Student: How does a binder hold on to a helix that offers mostly small, nonpolar side chains, with polar loops nearby? That is the problem at this site on ADP-ribose pyrophosphatase from Hyphomicrobium.

The target sequence is: MPRDAHDEACPILHDTAHRTGPWPRAAASAVLFRGESVLLVERGSDPDAGHWSLPGGTIEAGETAEEAARREAHEETGLYGHMEGLAGVYDVIDRDDNGNVVLHYVIACYFGSAVDGQPRPASDVRQAEFVALDKLQDLRLTNGTRCVIEKAWQLLAADVAQAVAKASERE

The starting minibinder is: SRAYEIVEEFLKNPSKSFPLMKLFAEFAKQGNPEFQRLFDRLKKSKDPAERRELMAEMIEIIAEAAQ

Co-folded model of the target and the binder:
């Protein structure tokens, strides 16, 4: 059985060599759809080398979480996203054998759609691809990634339904 | 109208057009004869202008039902 969405470390954008505090740290990620596919990246560095996750990374001083999500998507894949909203805020907490926190990211995850173009892996990313939603089970995803994608998809569908329901309201 | 604005927005954004088509398919299950006729026509149409008109009419029916 896969672990809960919040049980496993995912944020390797600064490489595992920087597991020093202070914790927690703020990060942002992006669920970018194109049709029925989502933009994912294969991580190139341990401990998550070979796992697929959402593009994302640490929020830098002076930018909003949404700006960080957009920036990280572009840095890792060459593509920008049109953000529709916040999918959620998630904790990634890693502990050593004694139970001490050795990593804690608070991740603001945004969802939206990717601009046109082919993704190009960059930074610490081995591959960048749009993966069909019904093929996610074929990938080794970092823990929690599938749940966030499913949540984001539900939110996008709800936004569409709401816009349609309000289409005849007074202008 | 607002329905036409939604159609234009959603046709420019593929991530929104697919959920819209699923919404249409789900609403079709409610048995509205006019909606079903429009949906059947939409599935056959290859004319972009006709498709836009059909989608706008379908959105209006859904919006009216939601009130």
């Amino acid at each position: 059985m896969p672990r809960d969405a919040h049980d496993e470390a995912c944020p390797i954008l600064h490489d595992t060599a920087h597991r020093t505090g202070p914790w927690p740290r703020a990060a942002a990620s992006a669920v970018l759809f194109r049709g029925e596919s989502v933009l994912l990246v294969e991580r190139g560095s341990d401990p998550d080398a070979g796992h697929w996750s959402l593009p994302g990374g640490t929020i830098e001083a002076g930018e909003t979480a949404e700006e960080a999500a957009r920036r990280e998507a572009h840095e890792e894949t060459g593509l920008y996203g049109h953000m529709e909203g916040l999918a959620g805020v998630y904790d990634v907490i890693d502990r050593d054998d004694n139970g001490n926190v050795v990593l804690h990211y608070v991740i603001a995850c945004y969802f939206g759609s990717a601009v046109d173009g082919q993704p190009r892996p960059a930074s610490d990313v081995r591959q960048a691809e749009f993966v069909a939603l019904d093929k996610l089970q074929d990938l080794r995803l970092t823990n929690g990634t599938r749940c966030v994608i499913e949540k984001a998809w539900q939110l996008l569908a709800a936004d569409v339904a709401q816009a349609v329901a309000k289409a005849s309201e007074r202008e | 109208s607002r329905a036409y604005e939604i159609v234009e927005e959603f046709l420019k954004n593929p991530s929104k057009s697919f959920p819209l088509m699923k919404l249409f398919a789900e609403f079709a299950k409610q048995g509205n004869p006019e909606f079903q006729r429009l949906f059947d026509r939409l599935k056959k149409s290859k004319d972009p202008a006709e498709r836009r008109e059909l989608m706008a009419e379908m959105i209006e029916i859904i919006a009216e039902a939601a009130q």

Tutor: We can compare each mutation with the parent sequence, the best design so far. All structures and binding changes here come from a model's predictions of the interface, and none is measured.

Student: What does Ala66His do, in the binder's fourth helix?

Tutor: Predicted stability stays about the same. Histidine lies against target Ala165 as alanine does, so the extra bulk finds no new partner. Ala66 stays.

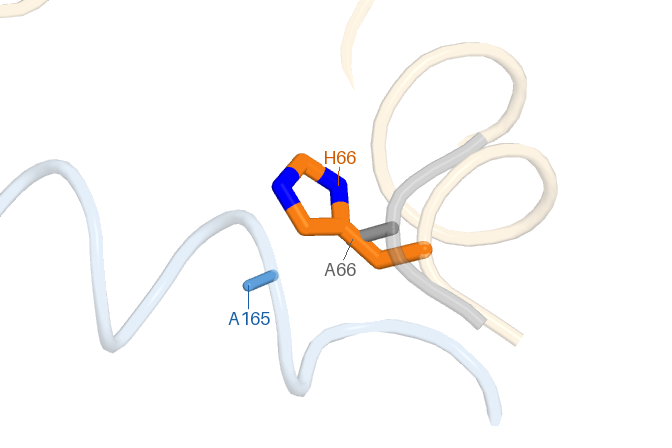
Ala66His beside target Ala165, with the old side chain in gray, the new one in orange and target residues in blue. These views use one predicted model apiece and draw its polar contacts as dashes; only those that persist from model to model count as bonds in the text.

Student: And Leu23Phe, in the second helix?

Tutor: It is predicted to destabilize the complex greatly. Leucine fits against target Ala161 and Val164, whereas the phenylalanine variant cannot be placed reliably. A rigid ring may be the wrong shape for that space.

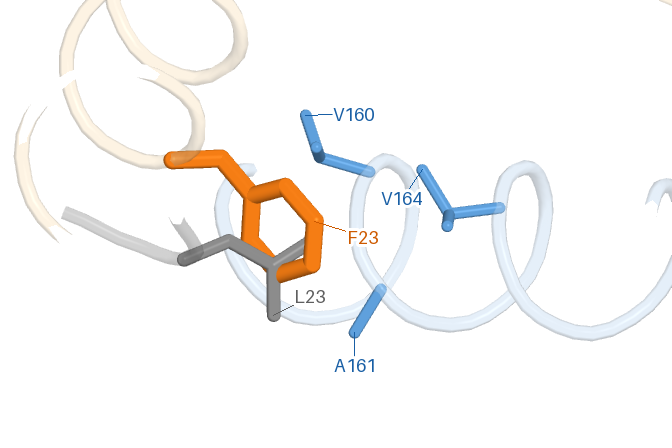
Leu23Phe near target Val160, Ala161 and Val164.

Student: What about Ala63Thr, in the fourth helix?

Tutor: The model predicts a large destabilization. Alanine sits against target Ala167, and with threonine the binding arrangement becomes uncertain. Its branch, right beside the backbone, may crowd the end of the target helix.

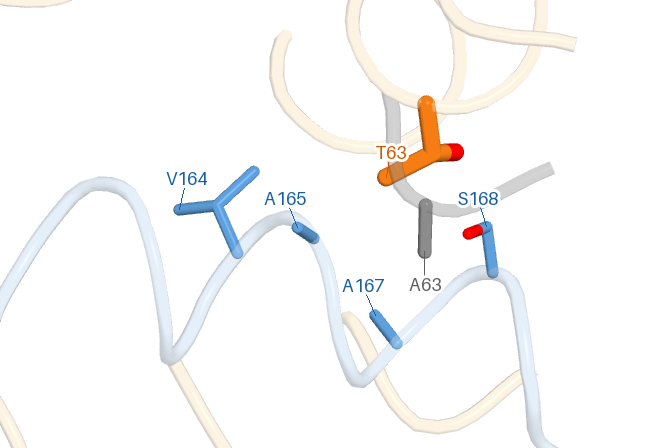
Ala63Thr near target Val164, Ala165, Ala167 and Ser168.

Student: And Ala63Glu?

Tutor: This too is predicted to destabilize the complex severely, leaving no dependable arrangement. A long, charged side chain probably suits the close approach to target Ala167 poorly. The parent keeps alanine.

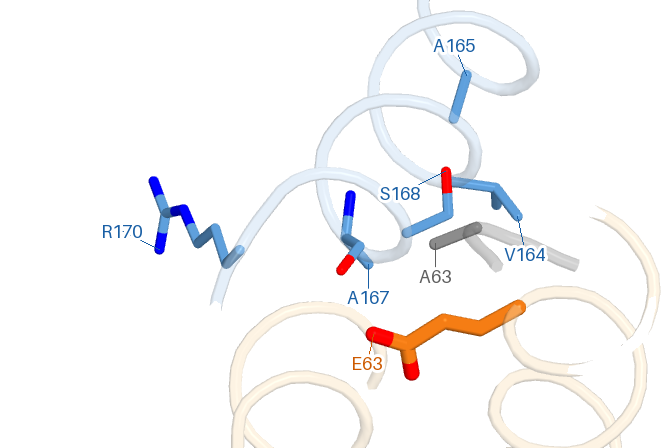
Ala63Glu near target Ala165, Ala167, Ser168 and Arg170.

Student: How does Leu20Lys fare, in the second helix?

Tutor: Predicted stability falls sharply. Leucine covers target Val160, while the lysine variant has no trustworthy placement. Burying a charge against a nonpolar surface is a likely cost.

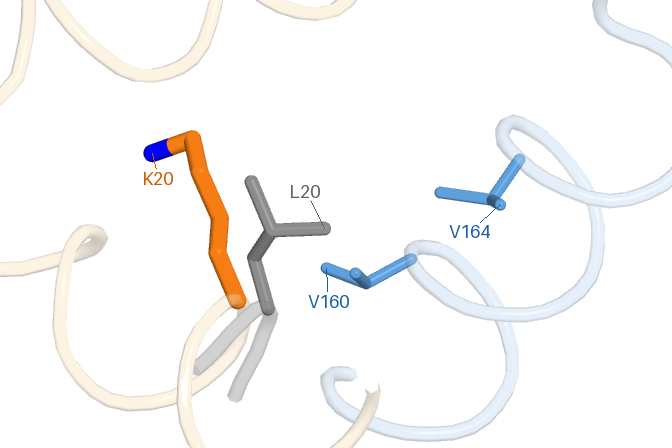
Leu20Lys, overlaid on the parent's pose, near target Val160 and Val164.

Student: Suppose one step combines Ala63Ser and Ala66Leu.

Tutor: Together they leave predicted stability essentially unchanged. Ser63 keeps the contact with target Ala167 and adds hydrogen bonds to Ser168 and the backbone of Ala165, Ala167 and Ser168. Leu66 meets Ala165 as alanine does. Elsewhere, binder Lys16 reaches target Leu156, and binder Gln67 loses its hydrogen bond to Ser168. The pair is not kept.

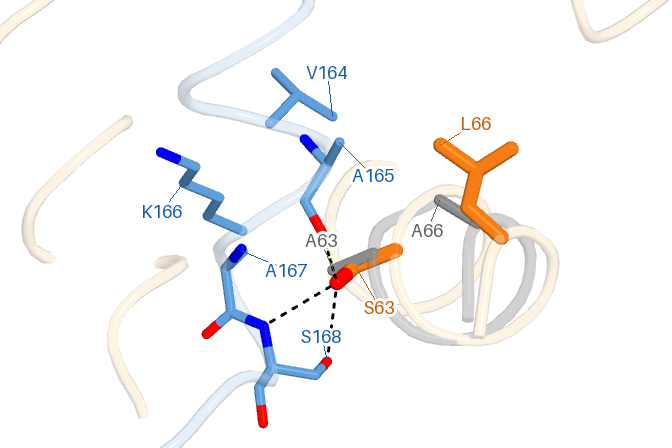
Ala63Ser and Ala66Leu along target Val164 to Ser168.

Student: What of Pro14Leu with Ser15Tyr, at the start of the second helix?

Tutor: The pair is predicted to destabilize the complex. Leu14 loses proline's faint contact with target Gly35. Where Ser15 rests on target Ser113, tyrosine also spreads over Phe33, Glu84, Gly112 and Leu156 and hydrogen bonds to Glu84. Those added contacts don't explain the loss, and neither mutation can be blamed alone.

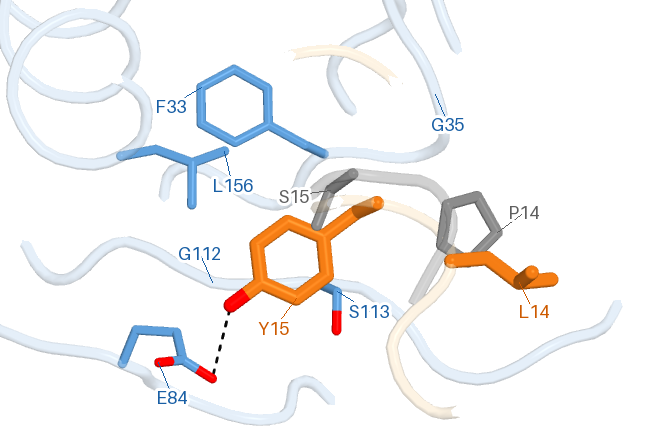
Pro14Leu and Ser15Tyr near target Phe33, Gly35, Glu84, Ser113 and Leu156.

Student: And Ala63Ser by itself?

Tutor: It is predicted to stabilize the complex and joins the parent sequence. The hydroxyl again bonds to target Ser168 and the nearby backbone. Binder Arg2 and Ser15 gain hydrogen bonds to the backbone of target Ala167 and Phe33, respectively, though Gln67 loses its bond to Ser168. Helix ends expose unpaired backbone groups, and serine seems small enough to reach them where threonine and glutamate do not fit. By inference, Leu66 cancels this benefit in the earlier pair.

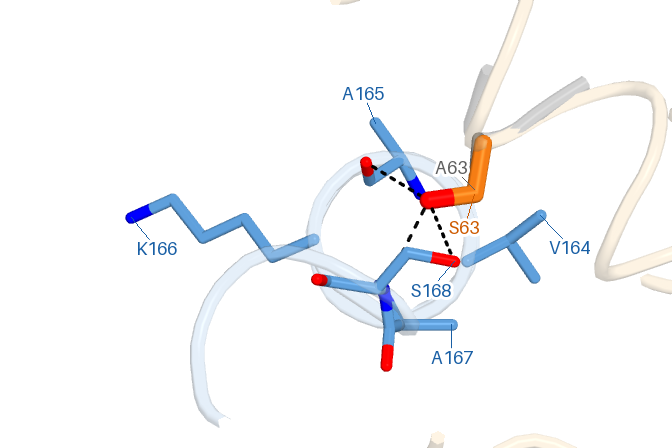
Ala63Ser along target Val164 to Ser168.

Student: What happens with Leu23His?

Tutor: Destabilization is predicted, so leucine stays. Histidine still touches target Ala161 and Val164, but the new bonds from binder Arg2 and Ser15 disappear, as does the contact of binder Phe18 with target Trp153. As with phenylalanine, a flat ring seems to fit less well than leucine.

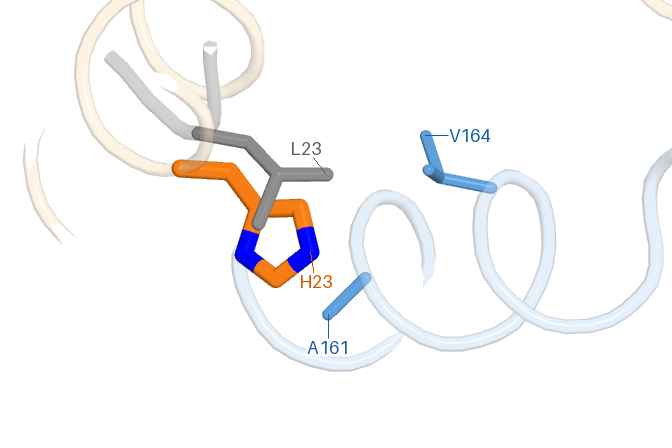
Leu23His against target Ala161 and Val164.

Student: How about Phe10Glu, in the first helix, with Pro14Lys?

Tutor: That step is predicted to destabilize the complex heavily. In the parent, Phe10 covers target Val160 and Pro14 grazes Gly35; the variant's position is uncertain. A charge beside Val160 could be responsible, but the effects cannot be separated.

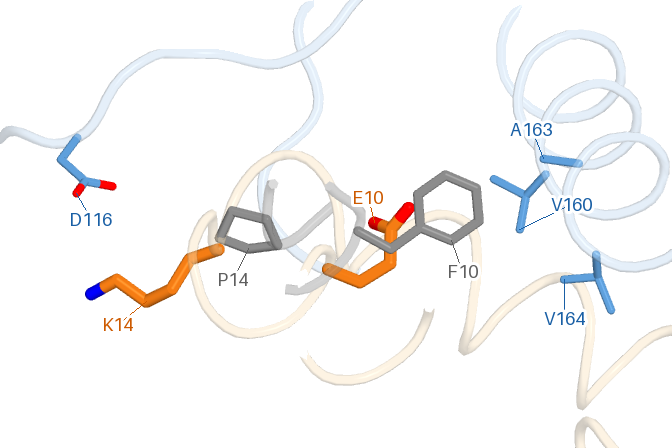
Phe10Glu and Pro14Lys near target Asp116, Val160, Ala163 and Val164.

Student: And Pro14Ser alone?

Tutor: The prediction is a more stable complex, and Ser14 is carried forward. Proline only brushes target Gly35, whereas serine hydrogen bonds to its backbone. That apparently outweighs losing the bond from binder Ser15 to target Phe33 and the contact of binder Phe18 with Trp153. A small polar group seems to suit this loop.

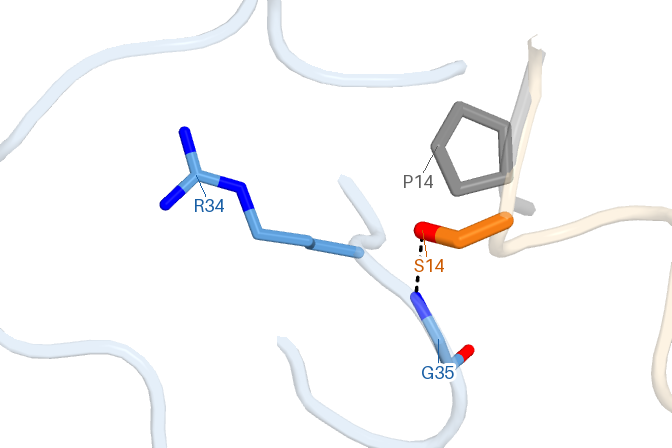
Pro14Ser beside target Arg34 and Gly35.

Student: What do Phe10Tyr and Pro19Leu do together?

Tutor: They are predicted to stabilize the complex greatly, and both enter the parent sequence. Tyr10 covers target Val160 as phenylalanine does. Leu19, in the second helix, keeps proline's contacts with target Trp153, Ala157 and Val160 and adds Leu156. Binder Ser15 and Phe18 now touch Trp153, and Ser15 bonds to the backbone of Gly35. Ser15 leaves target Phe33, and binder Ile6 leaves Ala167. Leucine may fill the nonpolar patch better and regularize its own helix, but neither mutation can take the credit alone.

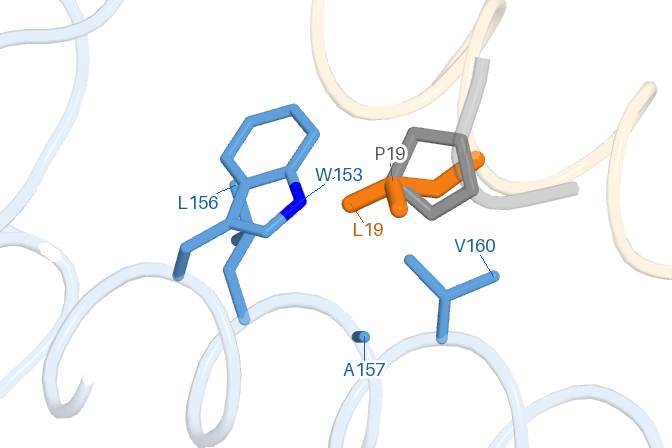
Pro19Leu among target Trp153, Leu156, Ala157 and Val160.

Student: Does Glu60Asp, in the fourth helix, matter?

Tutor: It is predicted to be about neutral, so Glu60 remains. Either acid hydrogen bonds to target Ser168, suggesting that length matters little here.

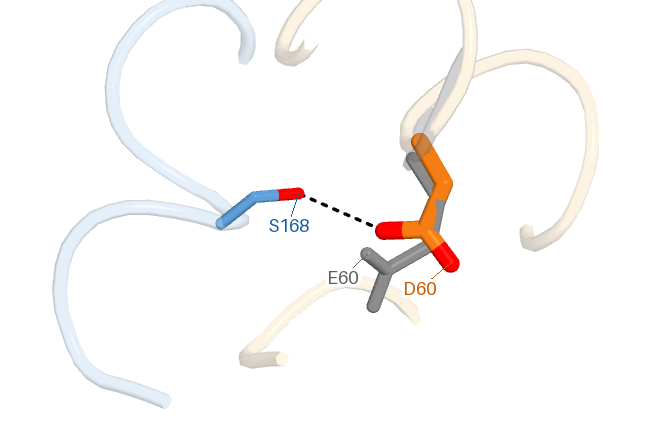
Glu60Asp beside target Ser168.

Student: What about Phe18Ser, in the second helix?

Tutor: The complex is predicted to be about as stable as before. Phenylalanine lies against target Glu36 and Trp153. Serine gives up Trp153 but hydrogen bonds to Glu36, which also gains a salt bridge from binder Lys22. The polar gains may balance the lost packing. Phe18 stays.

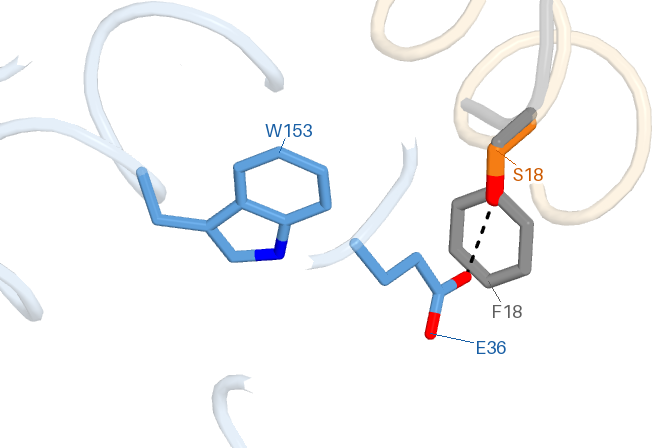
Phe18Ser near target Glu36 and Trp153.

Student: And Lys44Ala, in the third helix?

Tutor: No real change in stability is predicted. Neither residue makes lasting contact with the target, and lysine is retained.

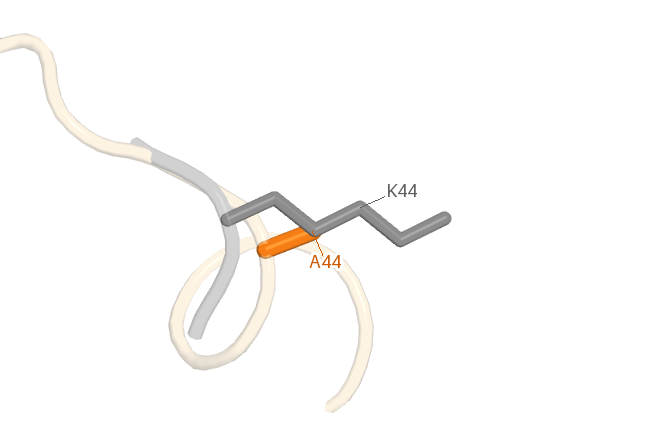
Lys44Ala, with no target residue close enough to draw.

Student: How does Ala3Ser fare, in the first helix?

Tutor: Predicted stability holds level, so Ala3 stays. Both side chains only skim target Ala167, and the hydroxyl gains no bond to the target.

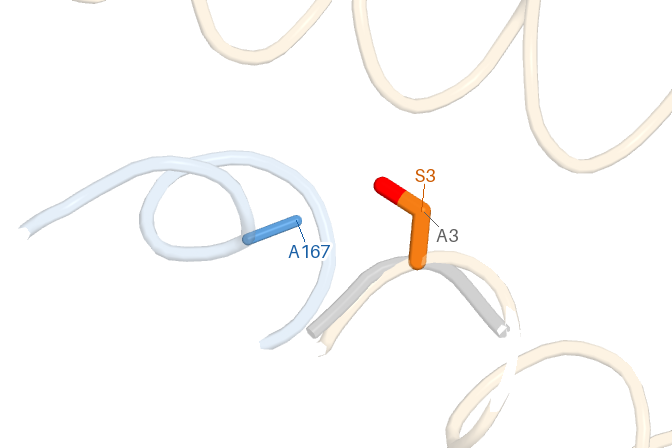
Ala3Ser near target Ala167.

Student: What does Glu5Trp do in that helix?

Tutor: It makes little predicted difference and is not kept. Neither side chain engages the target consistently, so the large ring has no evident surface to cover.

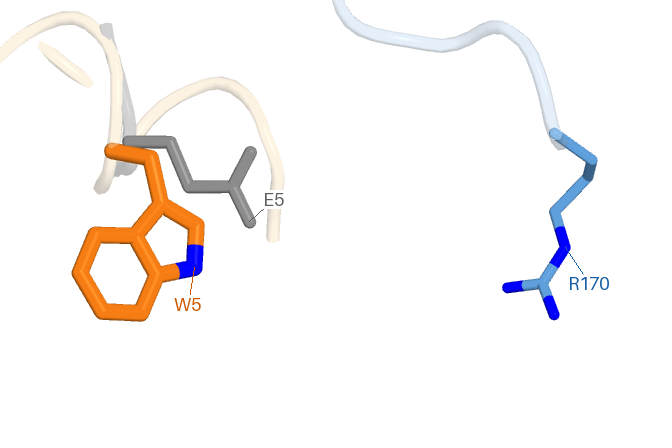
Glu5Trp with target Arg170.

Student: And Ile6Pro?

Tutor: A large destabilization is predicted. Isoleucine rests against target Ala163; proline loses that contact, and the backbone hydrogen bond between binder Arg2 and target Ala167 goes too. Lacking an amide hydrogen, proline probably distorts the first helix.

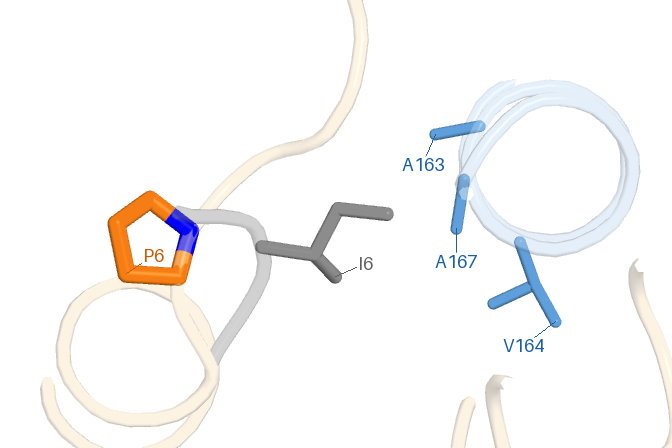
Ile6Pro near target Ala163, Val164 and Ala167.

Student: Which design comes out best overall?

Tutor: The one carrying Phe10Tyr, Pro14Ser, Pro19Leu and Ala63Ser. It is predicted to form a far more stable complex than the starting design, with a confidently modelled interface.

Its sequence is: SRAYEIVEEYLKNSSKSFLLMKLFAEFAKQGNPEFQRLFDRLKKSKDPAERRELMAEMIEIISEAAQ

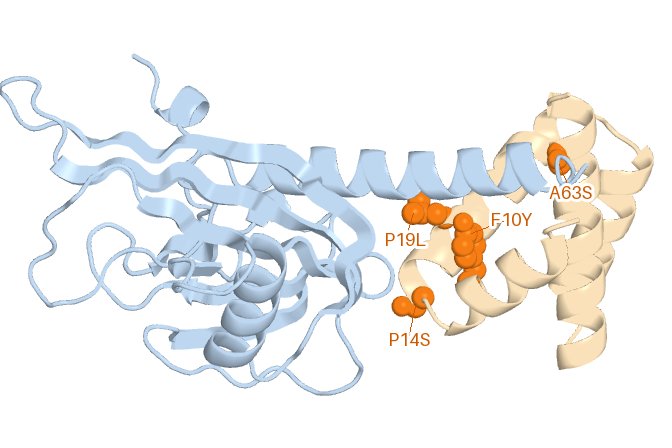
The final complex, with the target in pale blue, the binder in pale orange and the changed side chains as orange spheres.

Student: So what does this target want from a binder?

Tutor: The predictions favor nonpolar cover along the target helix from Trp153 to Ala165. Binder Leu19 fills the patch around Trp153, Leu156 and Val160, with aromatic Tyr10 also on Val160 and Ile6 on Ala163. Leu23, Ile59 and Ile62 bring aliphatic side chains to Val164.

At the edges, they favor small hydroxyl groups that reach exposed backbone: binder Ser14 and Ser15 at target Gly35, and Ser63 at the helix end around Ala167. Binder Lys16 pairs with target Glu84, Asn13 with Ser113, and an acid at position 60 with Ser168.

They disfavor rings at binder position 23, threonine or glutamate at 63, lysine at 20, proline at 6 and possibly a charge at 10. The substitutions tried singly at positions 3, 5, 18, 44, 60 and 66 are tolerated but bring no predicted gain.